The target was the chemotaxis protein CheX from Bacillaceae.

Target sequence: MTEALLNGMISAISQTIPLEHSINKTSPIGDSILIDFGVFIGFTGDVKGKLLFSGDNSLFAYIGKALYGMELEGEMLVSFSGELGNMLAGGFSTSIESDKINIDITAPTIMEGHTAITGFKDGVKIPVEFPHSRHLAVFLLLD

Starting nanobody binder, numbered sequentially along the chain: QVQLQESGGGLVQAGGSLRLSCAASGNQSKYKMMGWYRQAPGKEREFVAAINWNGDTFYADSVKGRFTISRDNAKNTVYLQMNSLKPEDTAVYYCASGLFKYWGQGTQVTVSS

All structures and binding outcomes described here were predicted computationally, not measured.

The first mutant changed binder tyrosine 31 to valine, lysine 32 to serine, leucine 99 to tyrosine and phenylalanine 100 to valine, and was predicted to hold the target more loosely than the starting design. Originally, Tyr31 in CDR1 hydrogen-bonded through its backbone to target Asn86, while Leu99 and Phe100 in CDR3 lay against target Tyr68 and Phe80. The mutant could not be placed reliably, so the responsible mutation was unclear.

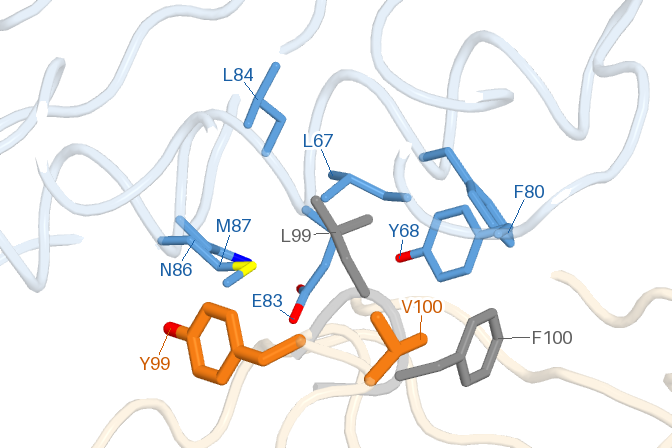
Leucine 99 to tyrosine and phenylalanine 100 to valine, overlaid on the earlier pose near target Tyr68 and Phe80, with old side chains gray, new ones orange and target residues blue. Each close-up shows one of several predicted models, with close polar atoms joined by dashes; only those that persist from model to model count as bonds in the text.

Changing lysine 32 to tyrosine, methionine 33 to isoleucine, phenylalanine 58 to glutamine and phenylalanine 100 to leucine pushed predicted binding upward. The pose shifted. Ile33 in CDR1 kept methionine's contacts with target Ser79, Phe80 and Glu83 and added Tyr68 and Met76. In CDR2, Gln58 traded phenylalanine's helix contacts for backbone hydrogen bonds to target loop residues Glu71 and Glu73. Leu100 touched target Leu67 and Tyr68, and Tyr32 only grazed Glu83. All four mutations were carried forward, their individual contributions unresolved.

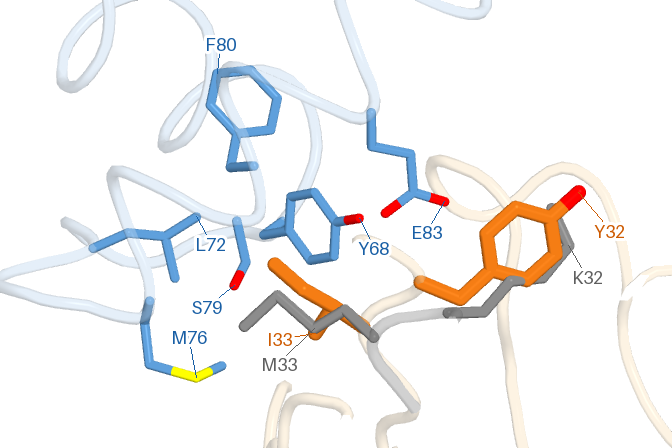
Methionine 33 to isoleucine and lysine 32 to tyrosine near target Tyr68, Met76, Phe80 and Glu83, with the old binder overlaid on the new pose.

After isoleucine 33 to arginine, asparagine 52 to glycine, glutamine 58 to leucine and leucine 99 to isoleucine, modelled binding moved sharply downward from the best design so far. No dependable pose emerged. Arginine may have been ill suited to the largely hydrophobic surroundings of Ile33, and the side chains that hydrogen-bonded from binder positions 52 and 58 were also gone.

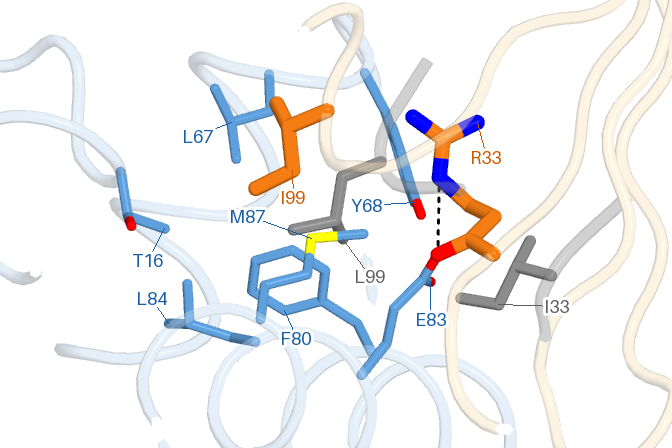
Leucine 99 to isoleucine and isoleucine 33 to arginine, with target Tyr68, Phe80, Glu83 and Met87.

For asparagine 52 to alanine alone, predicted binding was lower. Asn52 in CDR2 had rested against target Met76 and Ser79 and hydrogen-bonded to the latter, whereas alanine scarcely reached either. The position appeared to need a side chain long and polar enough to engage the serine.

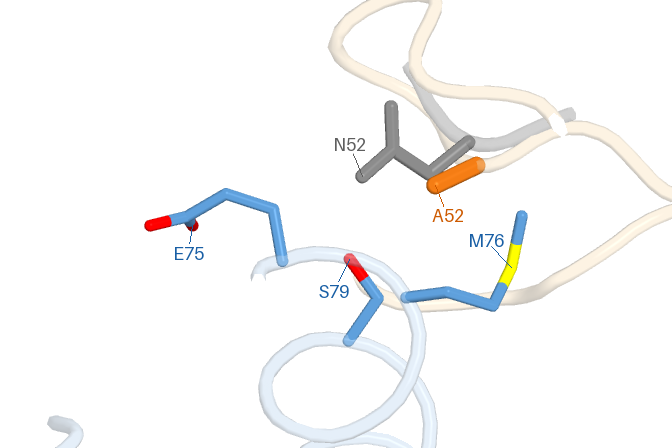
Asparagine 52 to alanine beside target Glu75, Met76 and Ser79.

With isoleucine 33 to valine, aspartate 56 to serine, leucine 100 to phenylalanine and lysine 101 to arginine, the binder was expected to grip far more loosely than the best design so far. The shorter Val33 lost target Tyr68 and Phe80, and Phe100 kept no lasting contact. Ser56 gained a hydrogen bond to target Glu75, while Arg101 only brushed Thr16 and Met87. The lost hydrophobic contacts probably outweighed the polar gain.

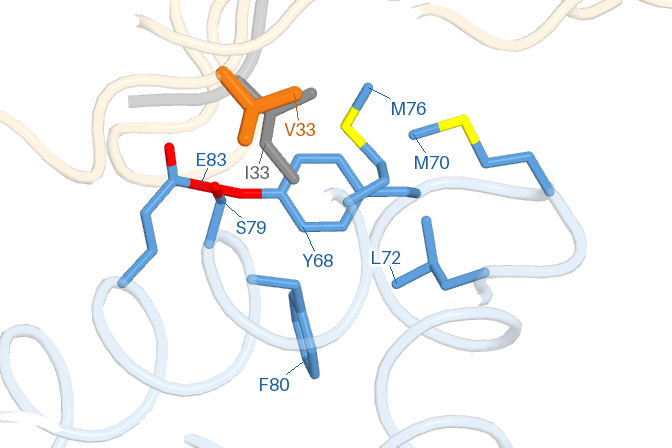
Isoleucine 33 to valine among target Tyr68, Met76, Ser79 and Phe80.

Together, tyrosine 32 to arginine, isoleucine 33 to tyrosine, asparagine 52 to glutamine and threonine 57 to lysine drove computed binding steeply downward. Binder Tyr32 and Thr57 had been marginal at the interface, whereas Ile33 and Asn52 both sat against target Met76 and Ser79. Enlarging that pair may have crowded the helix, but the mutant gave no trustworthy pose to test this.

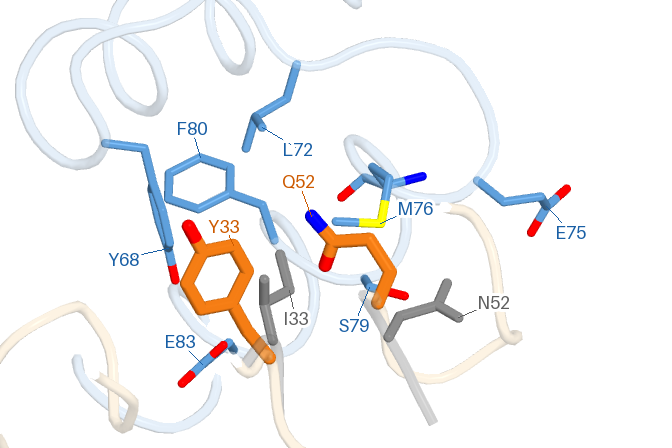
Isoleucine 33 to tyrosine and asparagine 52 to glutamine, overlaid on the earlier pose near target Met76, Ser79 and Phe80.

Following glycine 98 to proline, modelled binding moved upward. The glycine backbone in CDR3 had hydrogen-bonded to target Glu83; proline, which cannot donate such a bond, instead lay against target Tyr68. Binder Leu100 moved from Tyr68 to Met87, while Leu99 lost Leu67 and Gln58 lost Met70. Contact with the aromatic ring, and perhaps a stiffer loop, plausibly repaid these losses. The mutation was retained.

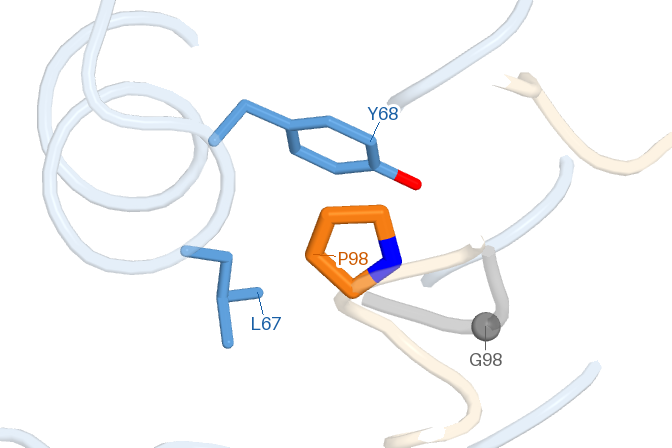
Glycine 98 to proline near target Leu67 and Tyr68, with the old binder overlaid on the new pose.

For tyrosine 31 to glycine with aspartate 56 to threonine, predicted binding was steady. Gly31 gave up most of tyrosine's contact with target Glu83. Thr56 in CDR2 removed a negative charge beside target Glu75, and binder Tyr32 gained a hydrogen bond to target Asn86. The effects may have been small or offsetting, and the mutant was not adopted.

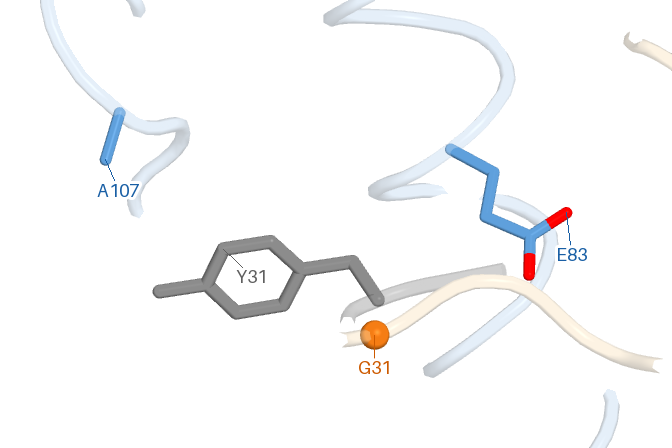
Tyrosine 31 to glycine near target Glu83 and Ala107.

After tryptophan 53 to arginine and aspartate 56 to threonine, the binder was predicted to hold on more tightly than the best design so far. Thr56 replaced the like-charge pairing with a hydrogen bond to target Glu75, and binder Tyr32 again bonded to Asn86. Neither residue at binder position 53 made a persistent contact, although arginine might have complemented the acidic surface from a distance. Because Thr56 had brought no net gain in the preceding mutant, it could not be credited alone. Both mutations were kept.

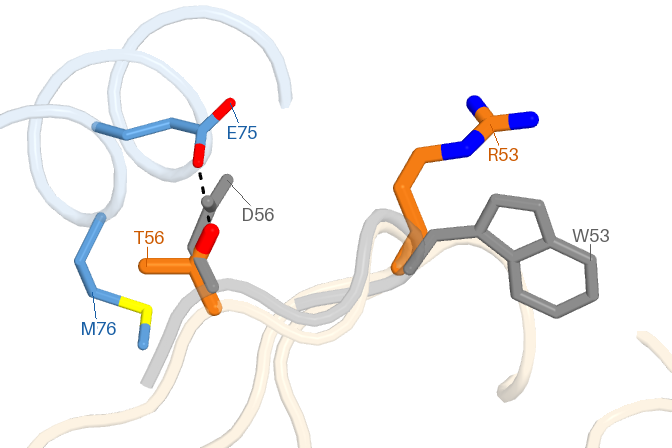
Aspartate 56 to threonine and tryptophan 53 to arginine, with target Glu75 and Met76.

On its own, leucine 99 to alanine pushed expected binding downward. Leucine had spanned target Tyr68, Glu83, Leu84 and Met87, but alanine reached only Tyr68. Binder Tyr32 and Leu100 also lost Met87, suggesting that Leu99 both filled this mostly hydrophobic patch and supported its neighbours.

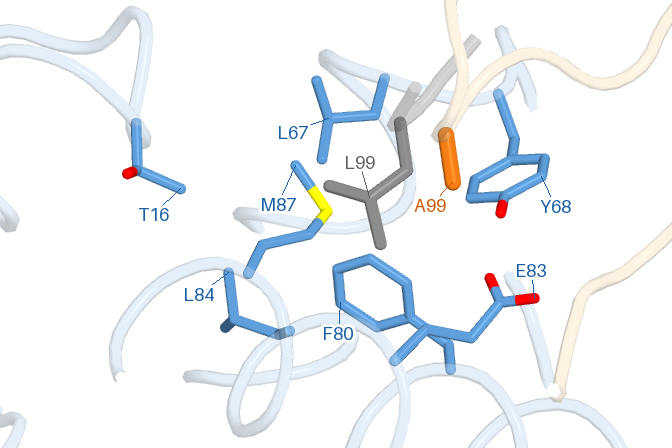
Leucine 99 to alanine facing target Tyr68, Glu83, Leu84 and Met87.

With glutamine 58 to tryptophan, modelled binding moved downward relative to the best design so far. Tryptophan leaned on target Met70 and Met76 but forfeited the contact with Leu72 and the hydrogen bonds to the Glu71 and Glu73 backbone. This target loop was apparently better served by an amide than by added hydrophobic bulk.

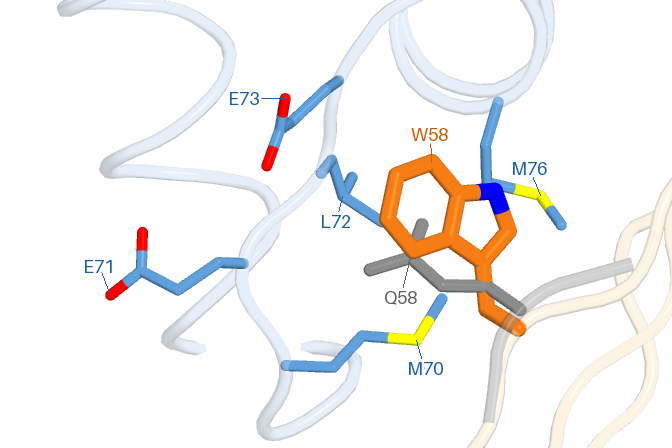
Glutamine 58 to tryptophan beside target Met70, Glu71, Leu72, Glu73 and Met76.

For serine 29 to leucine, tyrosine 31 to asparagine, asparagine 54 to tyrosine and lysine 101 to glycine, computed binding was about level. Binder position 29 stayed clear of the target, and positions 31 and 54 still only skimmed Glu83 and Glu75, respectively. Gly101 lost lysine's hydrogen bond to the target Gln15 backbone without evident net cost. These positions seemed peripheral, and the mutations were not kept.

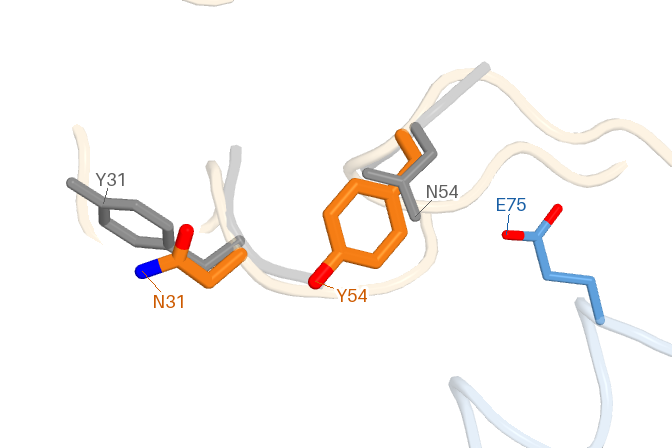
Asparagine 54 to tyrosine and tyrosine 31 to asparagine, with target Glu75.

After tyrosine 32 to asparagine and leucine 99 to tyrosine, the predicted hold was looser than that of the best design so far. Asn32 made a backbone hydrogen bond to target Glu83 but lost Asn86 and Met87, and Tyr99 retained only Met87. Binder Ser29 and Tyr31 gained contacts, while Ile33 lost its hydrogen bond to Glu83. The rearranged CDR1 apparently failed to compensate for the weakened centre.

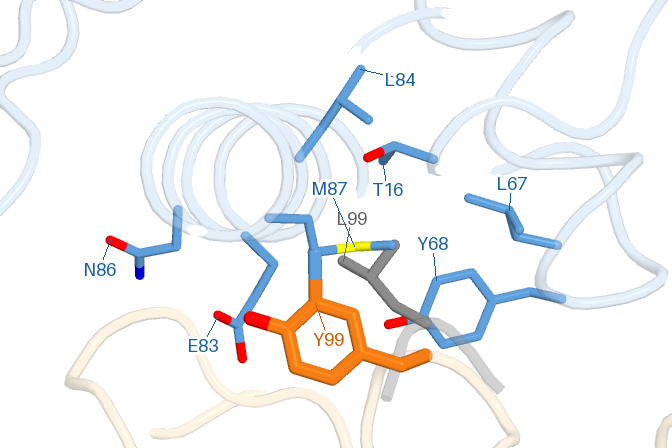
Leucine 99 to tyrosine near target Tyr68, Glu83, Leu84 and Met87.

Combining tyrosine 31 to phenylalanine, asparagine 52 to aspartate, asparagine 54 to serine and proline 98 to leucine sent predicted binding far downward. Phe31 and Ser54 lost only glancing contacts, Asp52 still bonded to target Ser79, and Leu98 still met Tyr68, so direct contacts explained little. Elsewhere, binder Tyr32 lost Asn86 and Met87, and Leu99 lost Leu84. A looser CDR3, or a new negative charge facing an acidic surface, may have contributed.

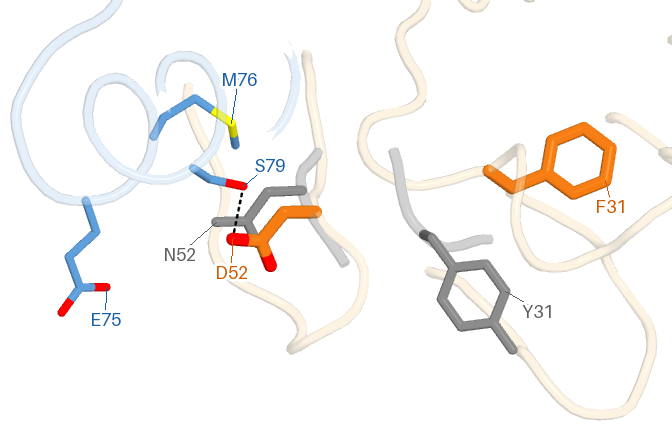
Asparagine 52 to aspartate and tyrosine 31 to phenylalanine, with target Glu75, Met76 and Ser79.

Following proline 98 to methionine and leucine 99 to tyrosine, modelled binding fell far below the best design so far. Met98 only grazed target Tyr68 and Glu83. Tyr99 added Leu67 and Phe80 but lost Leu84, and binder Tyr32 came away from Glu83, Asn86 and Met87. Despite new contacts from binder Ser29 and Tyr31, the bulkier CDR3 seemed to disturb the fit of the adjacent loop.

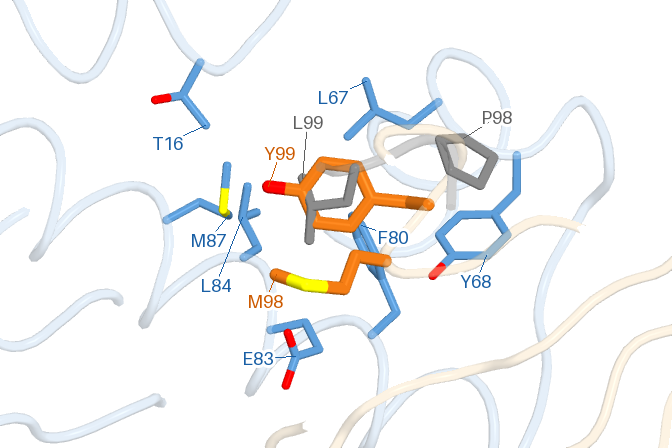
Leucine 99 to tyrosine and proline 98 to methionine near target Leu67, Tyr68, Phe80, Leu84 and Met87.

The best design overall was the ninth mutant, which had a confidently modelled interface and was predicted to bind far better than the starting nanobody. It carried the new residues Tyr32, Ile33, Arg53, Thr56, Gln58, Pro98 and Leu100.

Final sequence: QVQLQESGGGLVQAGGSLRLSCAASGNQSKYYIMGWYRQAPGKEREFVAAINRNGTTQYADSVKGRFTISRDNAKNTVYLQMNSLKPEDTAVYYCASPLLKYWGQGTQVTVSS

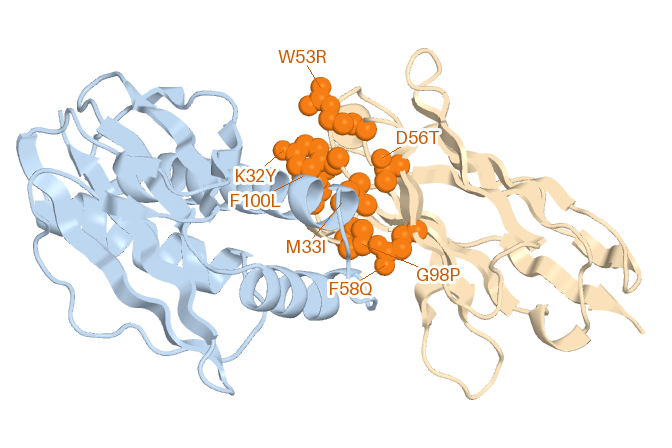
The final complex, with the target pale blue, the binder pale orange and side chains that differ from the start shown as orange spheres.

Overall, the predictions favored medium-sized aliphatic side chains against the target's hydrophobic helical surface: binder Ile33 at Tyr68, Met76 and Phe80, Leu99 at Tyr68, Leu84 and Met87, and Pro98 at Tyr68. Leu100 added contact with target Met87, and the binder's framework residues Tyr37 and Phe47 met Tyr68 and Met70, respectively. Around this core, they favored neutral hydrogen-bonding residues, pairing binder Asn52 with target Ser79, Gln58 with the Glu71 and Glu73 backbone, Thr56 with Glu75, and Tyr32 with Asn86. Single mutations supported the choices at binder positions 52, 58, 98 and 99 most directly, while positions 29, 31, 54 and 101 appeared tolerant. The predictions argued against shortening Asn52 or Leu99 to alanine and against tryptophan at position 58. Less certainly, since the evidence came from combined mutations, they disfavored replacing Ile33 or Pro98, placing tyrosine at position 99, and bringing acidic side chains near the target's glutamates.